Designing an antibody against a Halomonas peptidase C-terminal domain protein

Our starting design is an antibody Fv that sits across several loops and neighbouring strands of its target, a Halomonas protein containing an archaeal/bacterial peptidase C-terminal domain.

Target sequence: MRPLSGVLAVTLLLALSGCASPYDPRDRAIELSPGQPHQGLLGPGTDIYVFTLDKPSDVVLESRVAIASSMTVTPNAVLYDAEGNVVRRDWRSGDWENFRIATTLPAGTWYLHVYDDQACFSMMDDDCMEGDRNYEILFEVTELPH

Starting design: VH: QVQLVQSGAEVKKPGESVKVSCKASGYTFTEGRIHWVRQAPGQGLEWMGWINPISGRTQYNEKFKGRVTITADKSTSTAYMELSSLRSEDTAVYYCARHYKDTFYWGQGTTVTVSS VL: DIQMTQSPSSLSASVGDRVTITCKASQNIFDDLAWYQQKPGKAPKLLISSASTLQSGVPSRFSGSGSGTDFTLTISSLQPEDFATYFCQQYDMPPLTFGQGTKVEIK

Predicted starting complex, target first:
Amino acid sequence: MRPLSGVLAVTLLLALSGCASPYDPRDRAIELSPGQPHQGLLGPGTDIYVFTLDKPSDVVLESRVAIASSMTVTPNAVLYDAEGNVVRRDWRSGDWENFRIATTLPAGTWYLHVYDDQACFSMMDDDCMEGDRNYEILFEVTELPH
Amino acid sequence: QVQLVQSGAEVKKPGESVKVSCKASGYTFTEGRIHWVRQAPGQGLEWMGWINPISGRTQYNEKFKGRVTITADKSTSTAYMELSSLRSEDTAVYYCARHYKDTFYWGQGTTVTVSS
Amino acid sequence: DIQMTQSPSSLSASVGDRVTITCKASQNIFDDLAWYQQKPGKAPKLLISSASTLQSGVPSRFSGSGSGTDFTLTISSLQPEDFATYFCQQYDMPPLTFGQGTKVEIK
């Protein structure tokens, strides 16, 4: 079996685990509210967020990690549409290697997958949990005219 | 303003290791990853890996996995790339590059010649 | 890995000619595409990032276009100093990959 990137491997393992009823991890996504910073604790796998737009909008999604702590996480993001297609990826566009996705989206339901730069090869791998894993998501929406 | 100054040319024999340095100035060293890219004579560019100088975390091209080590020293604003078990195919110019957001800035290159 | 295929591999042109170089990605890379100029014995010089964003100090005769998988670098009026090799590079995801290059020769 060829090695895959940690993101792809984690996603495939979740999709293929099959230990219980097929379960879409998006069913447990945490809702983001515009203008309300969200505090997260980055897991060894992927944190999943959801938001809904009523109108076509300019959206900004970015991470922040406290500089004063020993920085051990580097949040990366993939933005998906409701059908599971990748709309954007980012691992470097924010300040201090945070992600920053700034894009125009139609109305609809959108999913943000957040994961650490360091690949995890097992959900029980405690090495992925070393250090400060706190992060913040900033989410801003500017509705377009119409 | 941004400057990446690399160590001088090296001549090596097969089986040896080489360590190339890349000293950064003109910006805050932790603003951007340092990439290493090589170019064999008359050939294209080949990405070897990067280091995030904040965390010290790396990612390597699997072609070089097990032979390349990338490190950074924040106190001297210097990145390093070490390539071990050298072969004649490793003869190339080795570049470091600062990547911050959508901008890449390159060092002058370091020629490494591997000959028996 | 994302393969980057450039076309043509080389070309000859006269000063003042319009030159077009294409780059095709093996999968969608959105606009995470850079163009470089490299002269013999020198490091690559970044011309364009994000597919179309001209870098500071790069002459306006250079332009980039495209998104997704198909990208184009255009030199609107070739100058003698534009003799060089040009590379595209994707930075959407590691490993970062480059096109094989296009050598532009002045007649």

Numbering is sequential along each chain, rather than following an antibody scheme. Antibody residues are introduced by chain, and their contact partners belong to the target.

The heavy chain lies against the target's Trp91, Trp96 and Thr74 and forms salt bridges with Asp95, Glu97, Asp116 and Asp117. The light chain covers Val86 through Arg88 and offers aspartates to Arg89 and Arg92. All the structures and binding effects we will see are computed, and none has been tested by experiment.

1. We begin with heavy-chain Arg57 to Lys. The arginine bridges to Asp116, hydrogen-bonds to Gln118 and the Thr72 backbone, and sits near the like-charged Arg133. The design comes out level in the prediction. Lysine drops the hydrogen bonds but keeps the salt bridge and rests against Gln118, so either positive side chain seems to serve.

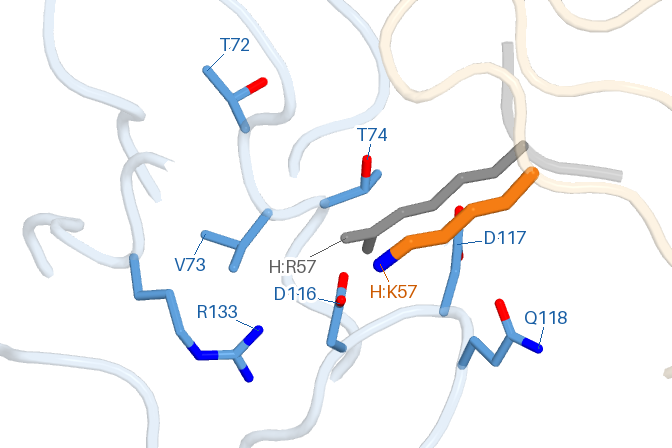
Heavy-chain Arg57 to Lys, with the old side chain gray, the new one orange, and target residues including Asp116 and Gln118 blue. Throughout, dashed lines are the polar contacts of just the one model drawn; the text counts only contacts that most of the models share.

2. Next is light-chain Tyr91 to Leu, replacing a ring that lies against Arg92. The prediction shows no real change. Leucine's backbone hydrogen-bonds to the target's Trp91 and Arg92, while heavy-chain Asp102 loses its bridge to Arg92; gains and losses may cancel. We keep the starting design.

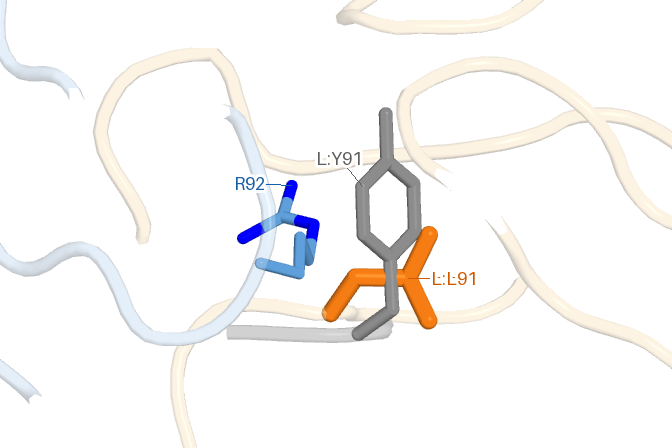
Light-chain Tyr91 to Leu beside the target's Arg92.

3. Light-chain Asp92 pairs with Arg89 and makes a backbone hydrogen bond to Trp91. Swap Asp92 to Phe, and the design comes out far behind in the prediction. The model cannot place it reliably, so we have no contacts to read. Plausibly, a bulky neutral ring suits this positive patch poorly.

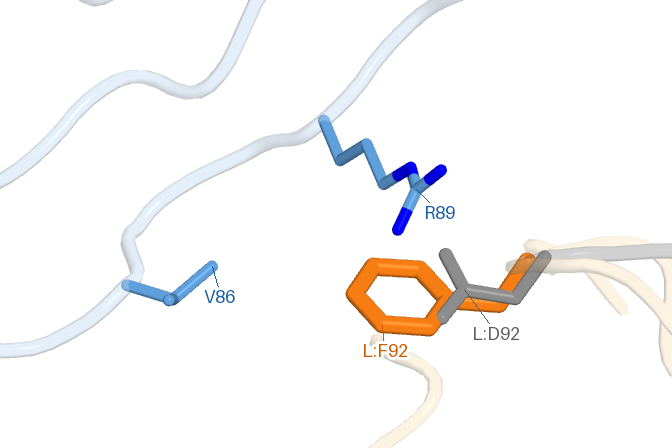
Light-chain Asp92 to Phe with the target's Val86 and Arg89.

4. Now take heavy-chain Glu31 to Ile, where the glutamate rests on Trp96. In the prediction, neither design pulls ahead. Isoleucine leans on the same ring, suggesting that this contact needs no charge.

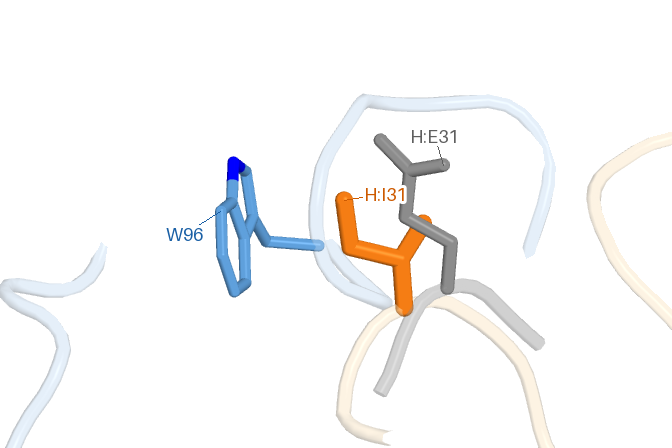
Heavy-chain Glu31 to Ile beside the target's Trp96.

5. Heavy-chain Ile54 also presses against Trp96, and here we swap Ile54 to Leu. The predicted result is a tie. Leucine only grazes Ser69, Ser70 and Trp96, but heavy-chain Arg33 gains a backbone hydrogen bond to Glu97, perhaps compensating.

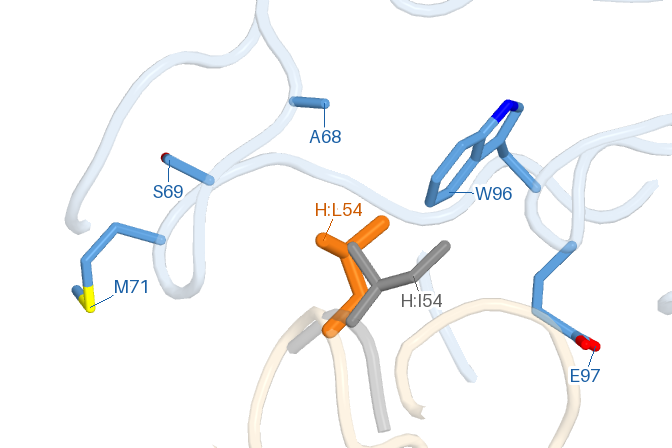
Heavy-chain Ile54 to Leu near the target's Ser69, Met71 and Trp96.

6. We return to the glutamate on Trp96 with heavy-chain Glu31 to Val. This design comes out even with the start in the prediction. Valine still reaches the ring, so the position appears tolerant, with nothing gained from being more hydrophobic.

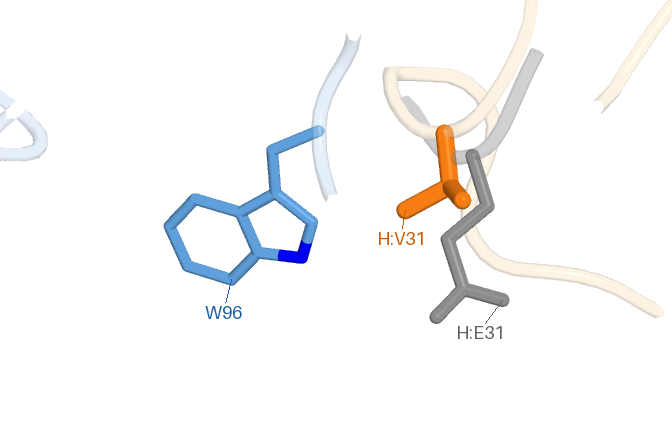
Heavy-chain Glu31 to Val beside the target's Trp96.

7. Light-chain Phe30 to Tyr adds a hydroxyl to a ring covering Val86, Val87 and Arg88. The design comes out behind in the prediction. Tyrosine keeps the latter two but loses Val86, perhaps because a polar tip sits badly on this partly greasy patch. The start remains the running best.

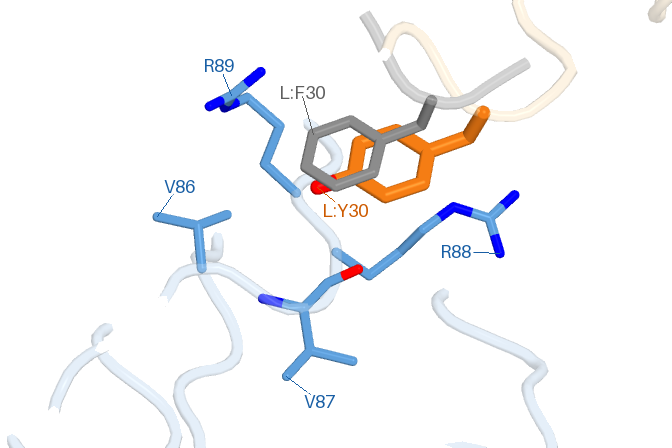
Light-chain Phe30 to Tyr along the target's Val86 through Arg89.

8. Heavy-chain Asn52 to Ile replaces an amide that hydrogen-bonds to Thr74. In the prediction, this design comes out ahead, and it becomes the running best. Isoleucine nestles against Thr74 and Glu97, and nearby heavy-chain Ile54 now reaches Ile67. Even polar residues have carbon surfaces, and covering them seems worth more here than the hydrogen bond.

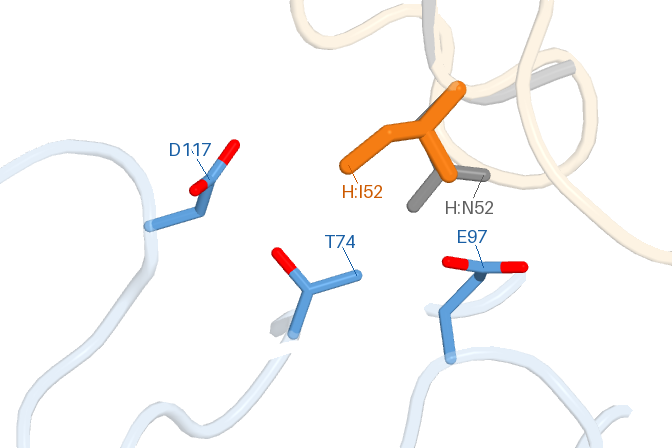
Heavy-chain Asn52 to Ile among the target's Thr74, Glu97 and Asp117.

9. Consider heavy-chain His99 to Arg, where histidine lies against Trp91 and Arg92. The prediction puts this design far behind the running best. The new arginine hydrogen-bonds to the Arg92 backbone but brings two positive charges together, and heavy-chain Asp102 loses its bridge to Arg92. Repulsion is the likely cost.

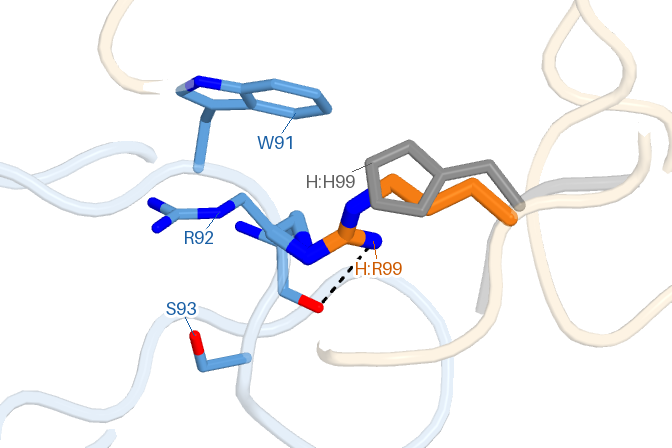
Heavy-chain His99 to Arg near the target's Trp91, Arg92 and Ser93.

10. This design combines heavy-chain Glu31 to Gln, Arg57 to Lys and Thr103 to Val. The glutamate touches Trp96; the arginine meets Thr72, Asp116 and Gln118, close to Arg133; the threonine has no lasting contact. Together they come out ahead in the prediction, and all are carried forward. Glutamine stays on Trp96, and valine makes no lasting contact either. Lysine keeps the arginine's partners, adds a hydrogen bond to Thr74 and avoids Arg133. That may help, but lysine alone was level earlier, and we cannot credit any one swap.

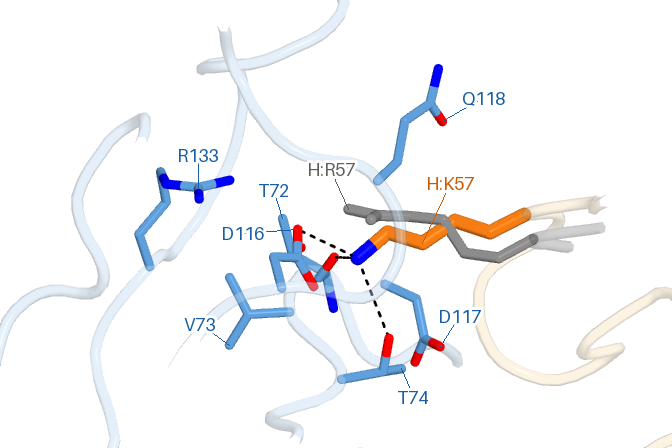
Heavy-chain Arg57 to Lys near the target's Thr72, Thr74, Asp116, Gln118 and Arg133.

11. Back at the histidine against Trp91 and Arg92, we try heavy-chain His99 to Gln. Out ahead in the prediction comes the glutamine design, our new running best. Glutamine touches only Trp91, while heavy-chain Arg33 settles against Glu97 and light-chain Tyr91 gains a backbone hydrogen bond to the target's Trp91. A flexible, neutral side chain may let its neighbours seat better.

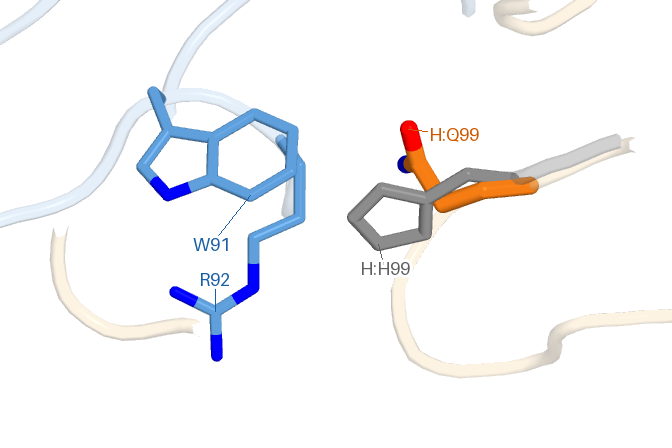
Heavy-chain His99 to Gln beside the target's Trp91 and Arg92.

12. Now we combine heavy-chain Ile54 to Leu, Lys57 to Arg and Gln99 to Leu. The isoleucine contacts Ile67, Ser70, Met71 and Trp96; the lysine, Thr72, Thr74, Asp116 and Gln118; the glutamine, Trp91. The combination falls far behind in the prediction. Heavy-chain Leu54 loses Ile67, Ser70 and a backbone hydrogen bond to Met71. The arginine gives up Thr74 and approaches Arg133, while heavy-chain Leu99 stays on Trp91. These losses may add up, but the blame cannot be assigned.

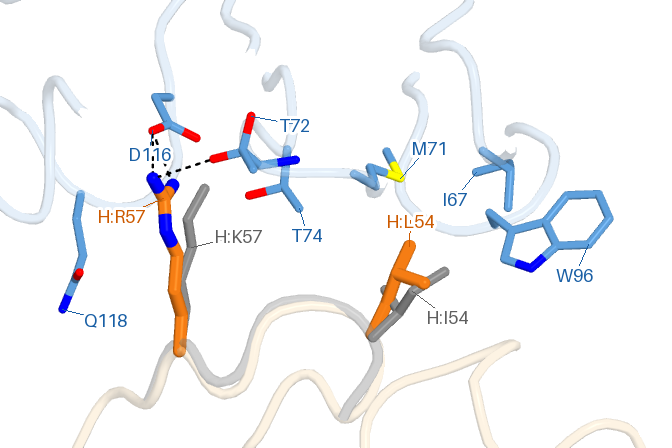
Heavy-chain Lys57 to Arg and Ile54 to Leu near the target's Ile67, Met71, Thr74, Trp96 and Asp116.

13. Heavy-chain Ser55 only brushes Met71 and Thr74. With Ser55 to Asn, the design finishes level in the prediction. Asparagine hydrogen-bonds to the Met71 backbone, but heavy-chain Ile54 loses its own bond there, and heavy-chain Lys57 lets go of Thr74. This looks like an even trade, and serine stays.

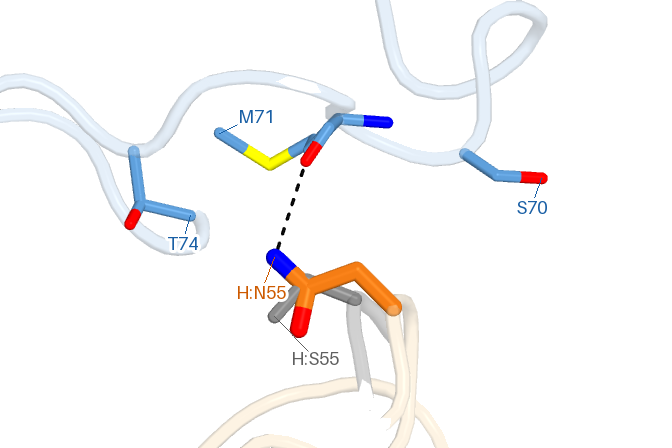
Heavy-chain Ser55 to Asn near the target's Ser70, Met71 and Thr74.

14. Heavy-chain Gly32 to Asn adds a side chain where the backbone hydrogen-bonds to Glu97. Against the running best, it comes out far behind in the prediction. Asparagine scarcely reaches Glu97, and hydrogen bonds to the backbones of Ser69, Met71 and Trp96 disappear elsewhere. The loop probably needs glycine's small size or backbone freedom.

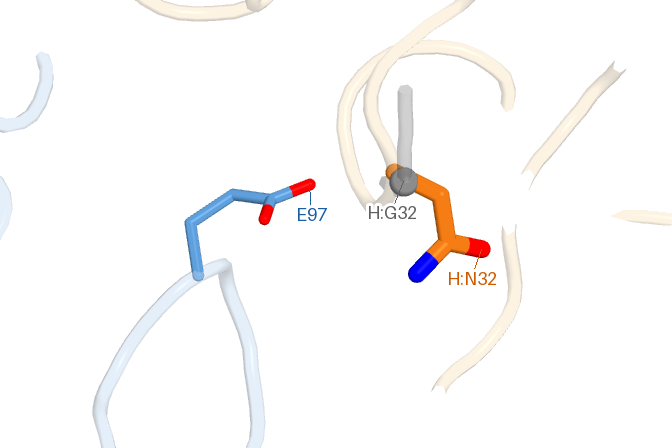
Heavy-chain Gly32 to Asn beside the target's Glu97.

15. Here we make heavy-chain Ile54 to Leu alone, with isoleucine touching Ile67, Ser70, Met71 and Trp96. The prediction has the two about even, so isoleucine stays. Leucine keeps only Ser70 and Trp96, though heavy-chain Ile52 regains Thr74. Either shape seems acceptable, so design 12's predicted drop probably involves its other swaps.

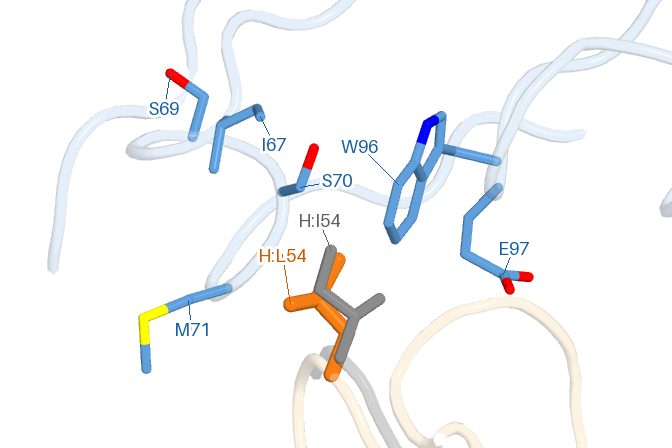
Heavy-chain Ile54 to Leu among the target's Ile67, Ser70, Met71 and Trp96.

16. Heavy-chain Ile52 to Asn restores the original residue, removing an isoleucine now resting on Glu97 and Asp117. This leaves the design far behind in the prediction. Asparagine hydrogen-bonds to Thr74 and Asp117, yet heavy-chain Ile54 loses Ser70 and Met71. As in design 8, nonpolar bulk here seems to help seat the surrounding loop.

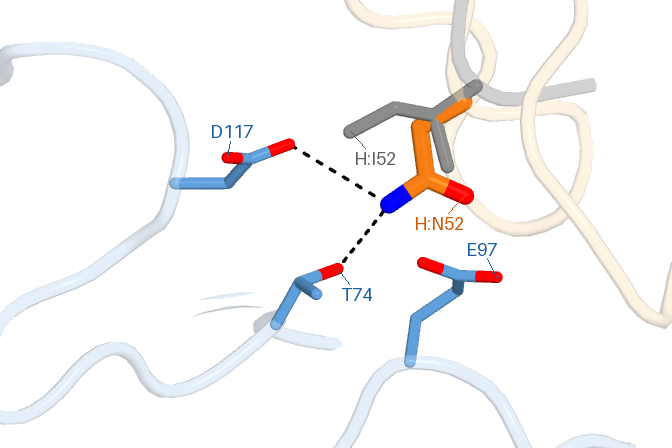
Heavy-chain Ile52 to Asn among the target's Thr74, Glu97 and Asp117.

17. We combine heavy-chain Asp102 to Arg with light-chain Phe30 to Trp and Asp92 to Glu. The heavy-chain aspartate bridges to Arg92, the phenylalanine covers Val86 through Arg88, and the light-chain aspartate holds Arg88, Arg89 and Trp91. In the prediction, the set comes out behind. Tryptophan and glutamate preserve their predecessors' contacts, while the new arginine hydrogen-bonds to Ser93 but sits near Arg88 and Arg92. The charge reversal is the natural suspect, though it is not tested alone.

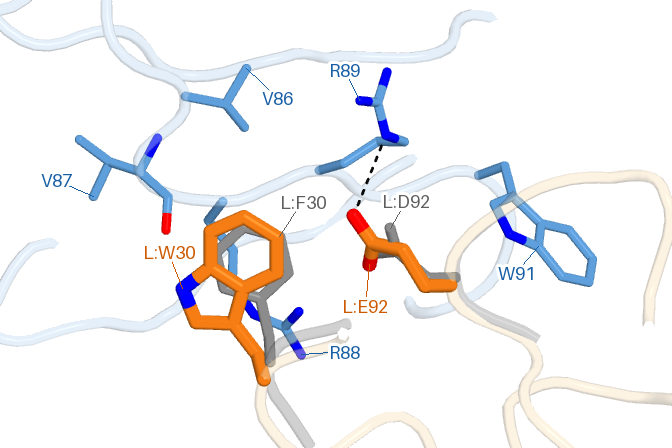
Light-chain Asp92 to Glu and Phe30 to Trp near the target's Val86 through Arg89 and Trp91.

The best overall is design 11, far ahead of the start in the prediction and with a confidently modelled interface. It carries heavy-chain Glu31 to Gln, Asn52 to Ile, Arg57 to Lys, His99 to Gln and Thr103 to Val.

Final design: VH: QVQLVQSGAEVKKPGESVKVSCKASGYTFTQGRIHWVRQAPGQGLEWMGWIIPISGKTQYNEKFKGRVTITADKSTSTAYMELSSLRSEDTAVYYCARQYKDVFYWGQGTTVTVSS VL: DIQMTQSPSSLSASVGDRVTITCKASQNIFDDLAWYQQKPGKAPKLLISSASTLQSGVPSRFSGSGSGTDFTLTISSLQPEDFATYFCQQYDMPPLTFGQGTKVEIK

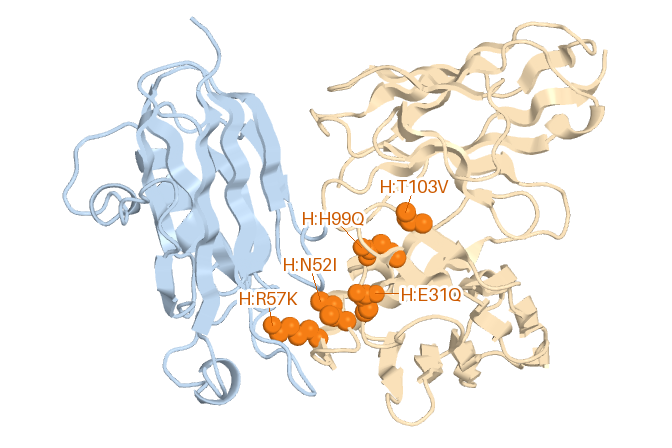
The final complex, with the target pale blue, the antibody pale orange and the changed side chains as orange spheres.

So what does this target want? The predictions favor matching its two charged regions. Light-chain Asp31, Asp32 and Asp92 and heavy-chain Asp102 face the target's Arg88, Arg89 and Arg92, while heavy-chain Arg33, Lys57 and Lys101 meet its Asp95, Glu97, Asp116 and Asp117.

They also favor close packing: isoleucine at heavy-chain 52, isoleucine or leucine at heavy-chain 54, neutral glutamine at heavy-chain 99 against Trp91, and phenylalanine over tyrosine at light-chain 30. Heavy-chain 31, on Trp96, is forgiving, whereas heavy-chain 32 is best left as glycine.

On these predictions, avoid bringing positive charge toward the target's Arg92, replacing the acid at light-chain 92 with a neutral ring, or trading the packing at heavy-chain 52 for hydrogen bonds.